# Reading the interface between a minibinder and acyl carrier protein

The target is acyl carrier protein from Alphaproteobacteria.

Target sequence: MASVKEIVLGAIKDINEDLDMEQFANPTDETPLYGDESELDSLSLVMLVGETEARINDEFDKAIVIASEKAMSMRNSPFRSIGALVEFIEGELAEA

Starting binder sequence: MLSREEREDAYLRAYAKKREAIRAMYRRYKRRRSRAGRGERPELLAEFRRELRAFIERLIEAEQ

Structure prediction before any mutation:
């Protein structure tokens, strides 16, 4: 069973396969996903979120929603970095 | 003109609103990519991105 972080990194690798963004060459928890420091444009962010959502739900046999009203209303965005996204997803899975 | 962060938020909200439609578009792209040769993949990606962007932009405009 893959960890949430492994799944997020796998989704990033898939999205980046034809885009070859430098920020994902050696990703860390601090690697940005959202905002001015990220090479992801808005469309690529949607693609990443969609791919991650599908993989998480398939791996854990769940129906969690990553792009949700809860996520969008958070003061500290879960989309700001890899680490933030992983923590958010882990929290959603624990509540499911 | 939306800021980068405003556009990111608008795109994510559009995805949330039409999740199943966007996922169907993405699955279709994934199937086409899996059957394609490596030389064909950049054009398939560009086509998918144009289609998805157009879909999302229409949703954003409709909320105006």
């Amino acid at each position: 069973m893959a960890s949430v972080k492994e799944i997020v990194l796998g989704a990033i690798k898939d999205i980046n396969e034809d885009l070859d963004m430098e920020q994902f060459a050696n990703p860390t928890d601090e690697t940005p996903l959202y905002g001015d420091e990220s090479e992801l444009d808005s469309l690529s962010l949607v693609m990443l979120v969609g791919e991650t959502e599908a993989r998480i739900n398939d791996e854990f046999d769940k129906a969690i929603v990553i792009a949700s009203e809860k996520a969008m209303s958070m003061r500290n965005s879960p989309f700001r970095s890899i680490g933030a996204l992983v923590e958010f997803i882990e929290g959603e899975l624990a509540e499911a | 003109m939306l800021s980068r962060e405003e556009r990111e938020d608008a795109y994510l909200r559009a995805y949330a609103k039409k999740r199943e439609a966007i996922r169907a578009m993405y699955r279709r792209y994934k199937r086409r990519r899996s059957r394609a040769g490596r030389g064909e993949r950049p054009e398939l990606l560009a086509e998918f991105r144009r289609e998805l962007r157009a879909f999302i932009e229409r949703l954003i405009e409709a909320e105006q």

Every structure and outcome here reflects how a computer model sees the interface, and none is a laboratory measurement.

## Binder helices 1 and 3

What does Tyr11→Phe + Phe48→Tyr do to the starting binder?

Prediction: The pair is predicted to be harmless but brings no gain, so the starting design remains the running best. In binder helix 1, Phe11 lies against the target's Ser42, Leu43 and Val46, just as Tyr11 does. In helix 3, Tyr48 keeps the contact that Phe48 makes with target Met47.

Each change only removes or adds a hydroxyl, and keeping both aromatic rings probably preserves the fit. Some contacts shift around the target loop from Tyr34 to Asp36, with no evident net cost.

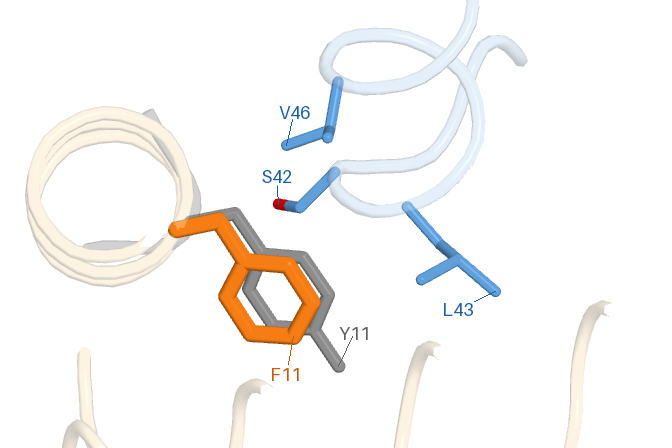
Tyr11→Phe beside target Ser42, Leu43 and Val46, with the old side chain in gray, the new one in orange and the target's residues in blue. Each close-up shows one of several predicted models, with close polar atoms joined by dashes; the text goes by what most predictions agree on, which may be fewer bonds.

How does the binder fare with Leu52→Ile?

Prediction: This mutant is about level with the running best as a predicted binder, and it is not kept. Either side chain reaches from helix 3 to the target's Leu43. A few contacts disappear elsewhere, including the one between binder Ile56 and target Val46. Leucine and isoleucine are nonpolar and equal in size, so the site seems to tolerate moving the branch point.

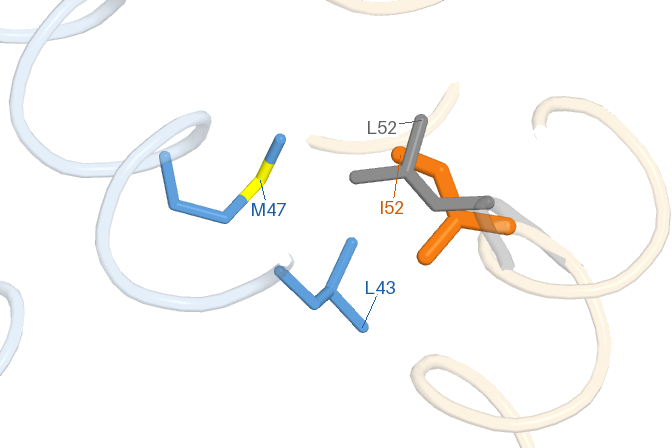
Leu52→Ile, shown with target Leu43 and Met47.

What follows from Tyr11→Ser + Arg49→Met?

Prediction: The combination is predicted to be harmful and is dropped. Binder Ser11 forms a hydrogen bond with target Ser42 but no longer covers Leu43 and Val46. In helix 3, Arg49 has a salt bridge to target Asp41, a hydrogen bond to Ser44 and a contact with Leu43, whereas Met49 offers only nonpolar contact with Leu43 and Met47.

Losing the ring or losing the charged group could each explain the decline. Because the changes come together, neither can be singled out.

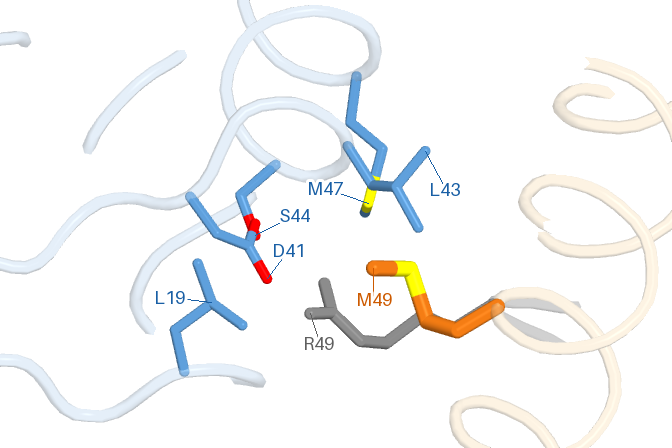
Arg49→Met among target Leu19, Asp41, Leu43, Ser44 and Met47.

Where does Arg13→Ile leave the design?

Prediction: Predicted binding is essentially unchanged, and the running best keeps Arg13. This helix 1 arginine pairs with the target's Glu69 and rests against Met72. Isoleucine holds on to the methionine contact and gives up the salt bridge. That charge pair may be worth little, as is common where water competes for both partners.

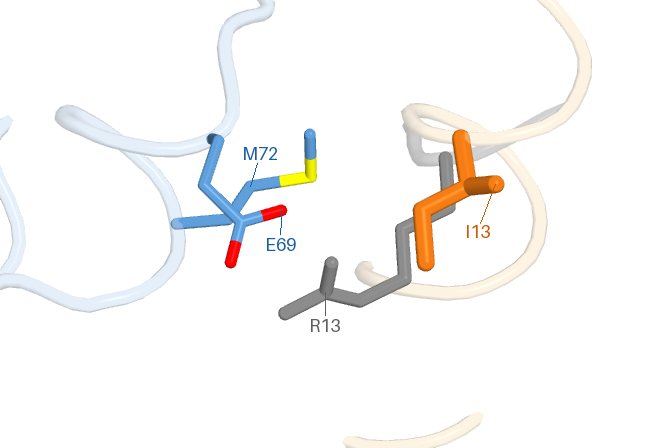
Arg13→Ile next to target Glu69 and Met72.

## The target's nonpolar surfaces and Tyr34 loop

What is the effect of Leu45→Phe in the binder?

Prediction: The mutant is a better predicted binder and becomes the running best. From helix 3, binder Leu45 touches only target Leu19, while Phe45 also reaches Asp18 and Met47. The broader ring plausibly covers a stretch of surface that leucine leaves open.

The gain comes despite some losses along binder helix 1, where Glu8 and Asp9 give up hydrogen bonds to the target's Gly35 backbone and Tyr34, respectively, and binder Leu12 loses touch with target Val49.

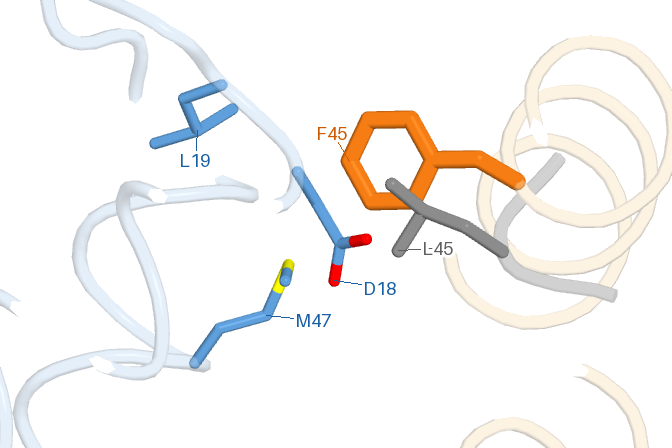
Binder Leu45→Phe with target Asp18, Leu19 and Met47.

How does Leu12→Asn compare with the running best, which now carries Phe45?

Prediction: It gives a far poorer predicted binder, so Leu12 stays. This helix 1 leucine sits among the target's Leu45, Ala67, Met72 and Phe79, all of them nonpolar. Asn12 still meets Ala67 and Met72 but loses the others.

Asparagine is not much smaller than leucine, but its amide needs hydrogen-bond partners. The likely penalty is poorer packing combined with a polar group placed in an oily patch.

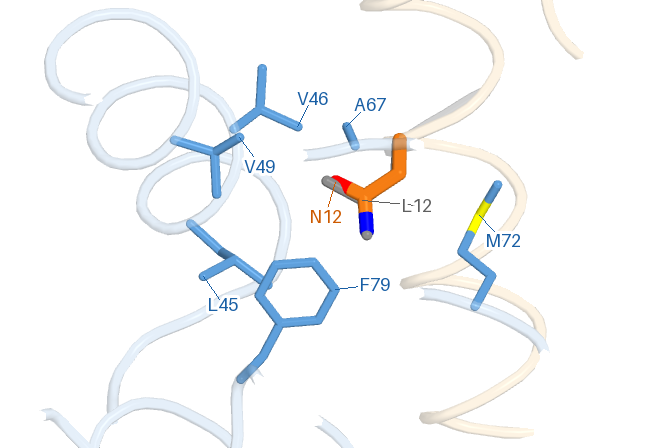
Leu12→Asn amid target Leu45, Val46, Val49, Ala67, Met72 and Phe79.

What happens with Arg4→Phe + Ala16→Phe?

Prediction: Together these helix 1 changes are predicted to be harmful, and neither is carried forward. Binder Arg4 lies along a target loop, hydrogen bonding to Tyr34 and to the backbone of Gly35, Ser38 and Leu40. Phe4 merely leans on Tyr34. At binder position 16, alanine grazes target Ala67, and phenylalanine contacts Val65 instead.

A phenyl ring cannot replace arginine's hydrogen bonds to a loop backbone. That is a reasonable explanation, although the added bulk at position 16 may also contribute.

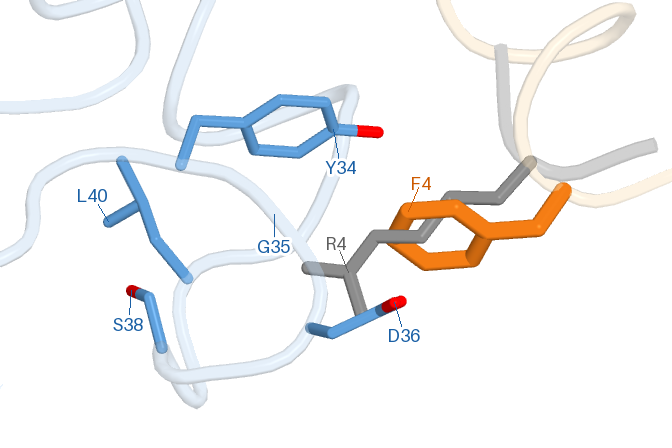
Arg4→Phe by target Tyr34, Gly35, Asp36, Ser38 and Leu40.

What does Tyr11→Phe do on its own?

Prediction: The change is predicted to be harmless, with no advantage, and the running best retains Tyr11. Both rings cover the target's Ser42, Leu43 and Val46. With no second change to cloud the comparison, this mutant suggests that the tyrosine hydroxyl contributes little.

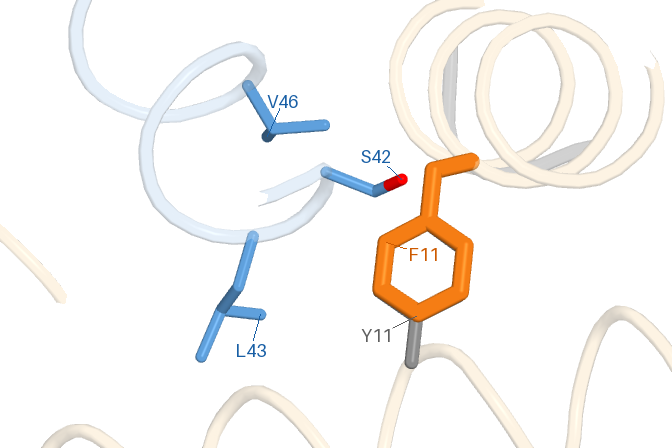
Tyr11→Phe against target Ser42, Leu43 and Val46.

## Binder helix 2 and the target's Ser42 region

How does the design respond to Tyr29→Asn?

Prediction: The result is a poorer predicted binder, which is set aside. Tyr29, in binder helix 2, both rests against target Asp18 and hydrogen bonds to it. Asn29 makes no consistent contact with the target. An amide can also donate a hydrogen bond, but this shorter side chain probably cannot span the gap.

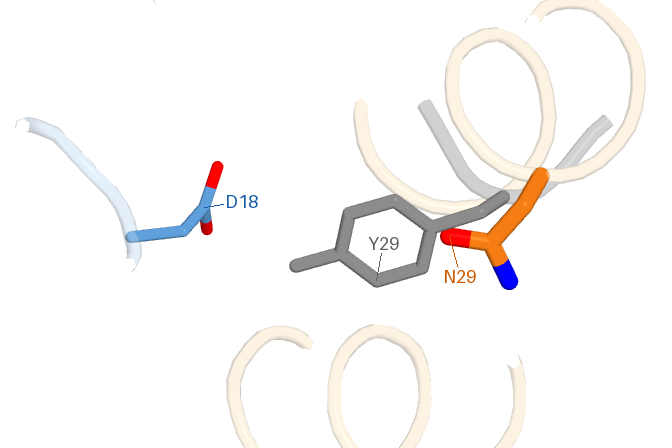
Tyr29→Asn near target Asp18.

What comes of Arg23→Glu?

Prediction: This change is predicted to be very harmful, and the running best stands. Binder Arg23 lies over target Gly50 and forms a salt bridge with Glu51. Glu23 loses both interactions and puts a negative charge close to target Glu53.

Repulsion between helix 2 and this acidic stretch is a likely cause. New contacts elsewhere, such as a hydrogen bond from binder Tyr26 to target Glu51, do not make up the difference.

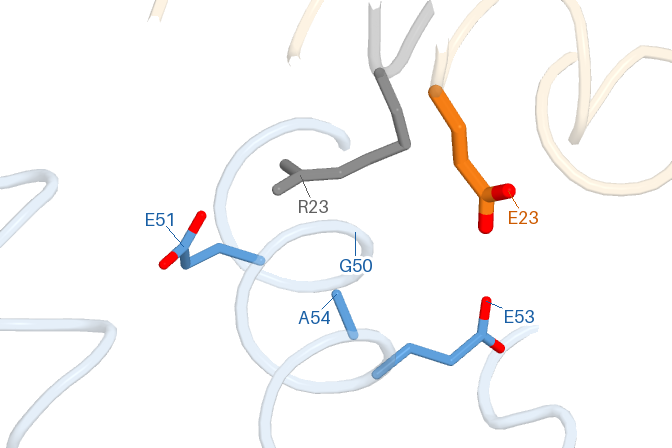
Arg23→Glu with target Gly50, Glu51, Glu53 and Ala54.

How does Tyr29→Leu turn out?

Prediction: Leucine here is predicted to be harmful, so Tyr29 is retained. Like asparagine, it loses the hydrogen bond and packing with target Asp18 and finds no lasting partner. Nearby, binder Lys30 switches its salt bridge from target Asp14 to Glu51, and binder Tyr26 shifts from target Ile15 to Glu51.

With both a polar and a nonpolar replacement falling short, the position appears to benefit from tyrosine's long reach and terminal hydroxyl.

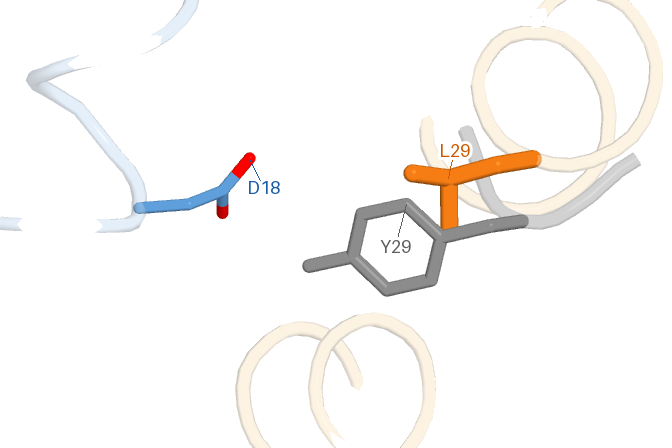
Tyr29→Leu, shown with target Asp18.

What is the outcome of Tyr11→Leu?

Prediction: The mutant is a much poorer predicted binder and is discarded. Binder Leu11 still touches target Ser42 but misses Leu43 and Val46. Binder Arg4 also loses part of its hold on target Tyr34 and Ser38.

Since phenylalanine is tolerated at position 11, being nonpolar is apparently not enough. A broad, flat ring seems to cover this surface in a way that a shorter, branched side chain cannot.

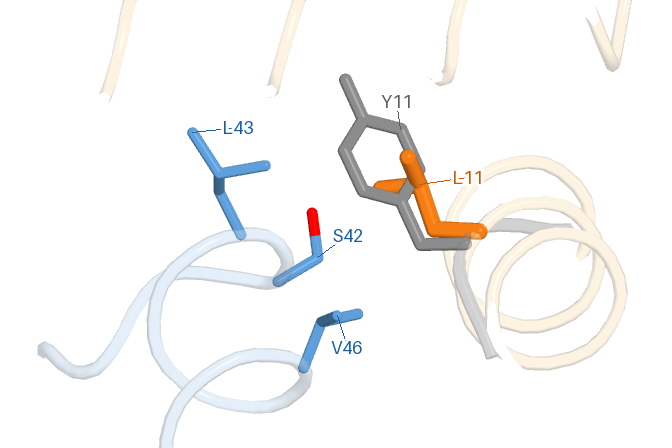
Tyr11→Leu beside target Ser42, Leu43 and Val46.

## The binder's chain ends and helix faces

What does Glu5→Arg + Glu63→Ala do?

Prediction: The pair is predicted to be helpful, and both changes join Phe45 in the running best. Neither glutamate has a stable partner on the target. Arg5, early in helix 1, only brushes target Met72, Met74 and Ser77, while Ala63, at the end of helix 3, stays out of regular contact.

These contacts do little to explain the gain. A more positive binder may suit this acidic target, but that is an inference, and neither change can take the credit alone.

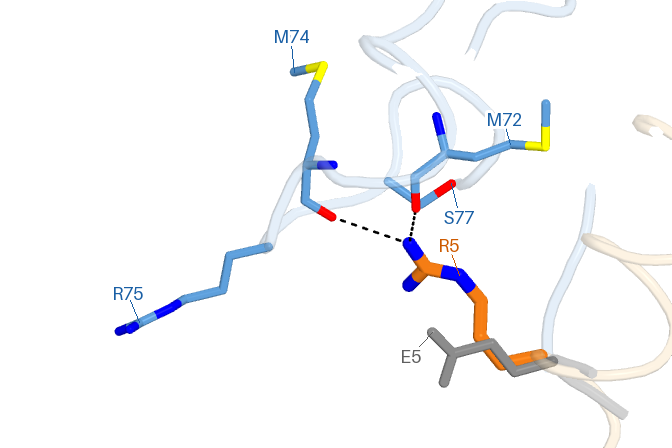
Glu5→Arg near target Met72, Met74, Arg75 and Ser77.

How does the binder fare with Glu8→Met?

Prediction: This mutant is a better predicted binder and takes over as the running best. In helix 1, Glu8 lies against the target's Tyr34 and Leu45. Met8 keeps those neighbors and extends to target Phe79.

These surroundings are largely nonpolar. A flexible, uncharged side chain probably fits them better than a carboxylate, which is costly to pull out of water.

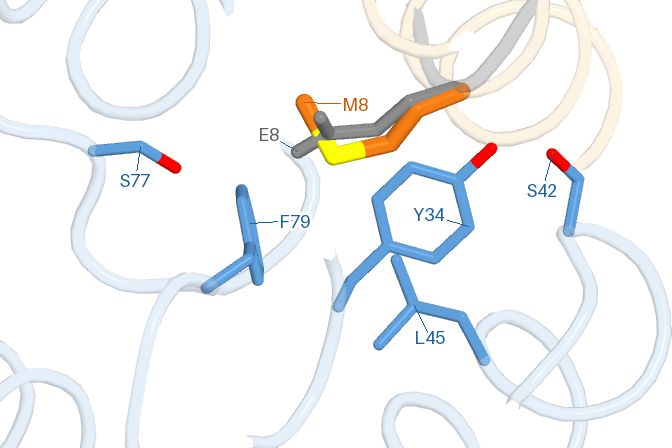
Glu8→Met among target Tyr34, Ser42, Leu45, Ser77 and Phe79.

Where does Tyr11→Leu + Ile56→Leu leave the design?

Prediction: The two changes yield a poorer predicted binder and are not adopted. Binder Leu11 again keeps target Ser42 while losing Leu43 and Val46. In helix 3, Ile56 sits against target Val46, whereas Leu56 only skims that residue and Leu43. Binder Arg53 also loses its salt bridge to target Asp41.

The earlier single mutant makes the missing ring the main suspect. The separate effect of Leu56 remains unknown.

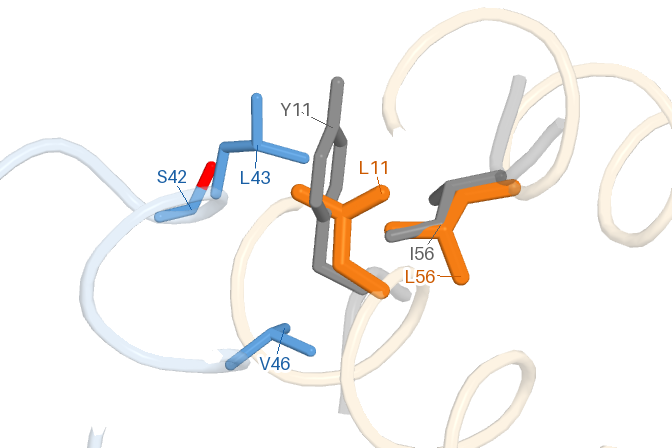
Tyr11→Leu + Ile56→Leu with target Ser42, Leu43 and Val46.

What is the effect of Arg23→Val?

Prediction: Valine is predicted to be harmless, though no improvement, so Arg23 stays. Binder Val23 keeps the contact with target Gly50 and loses the salt bridge to Glu51. Meanwhile binder Tyr26 gains a hydrogen bond to target Asp14 and contacts with Met47 and Glu51, which may compensate.

The salt bridge therefore looks dispensable. The large penalty for Glu23 more likely comes from adding a negative charge than from removing a positive one.

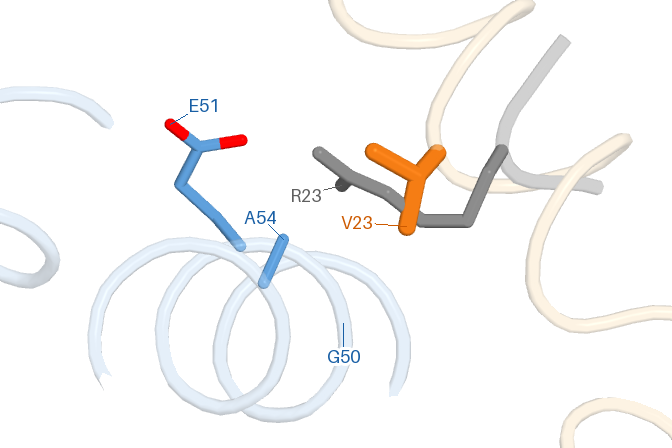
Arg23→Val next to target Gly50, Glu51 and Ala54.

## The whole interface

The overall best design carries Glu5→Arg + Glu8→Met + Leu45→Phe + Glu63→Ala. It is a far better predicted binder than the starting design, and its interface is modelled with confidence. In this complex, binder Arg5 hydrogen bonds to the backbone of target Met72 and Met74.

Final binder sequence: MLSRRERMDAYLRAYAKKREAIRAMYRRYKRRRSRAGRGERPELFAEFRRELRAFIERLIEAAQ

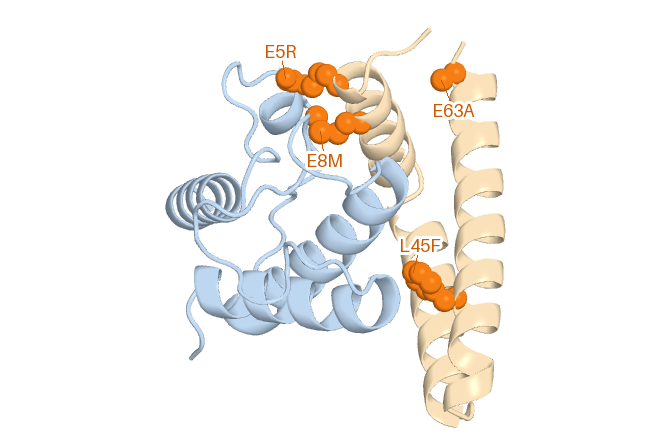
The whole final complex, with the target in pale blue, the binder in pale orange and the side chains that differ from the start as orange spheres.

Against this target, the predictions favor well-fitted nonpolar contact. On binder helix 1, that means an aromatic ring at position 11 over target Leu43 and Val46, with leucine at 12 and methionine at 8 against target Leu45 and Phe79. On helix 3, phenylalanine at 45 spans target Asp18, Leu19 and Met47, while position 52 accepts leucine or isoleucine.

Around this core, the predictions favor tyrosine at binder position 29, reaching target Asp18. They also support keeping Arg4 on the target's Tyr34 loop and Arg49 by its Asp41, and replacing the glutamates at binder positions 5 and 63, although that evidence comes only from paired changes. The salt bridges from binder positions 13 and 23 each appear optional. The things to avoid are a polar side chain such as asparagine at 12, loss of the ring at 11, a shorter side chain at 29, and a negative charge at 23 facing the target's Glu51 and Glu53.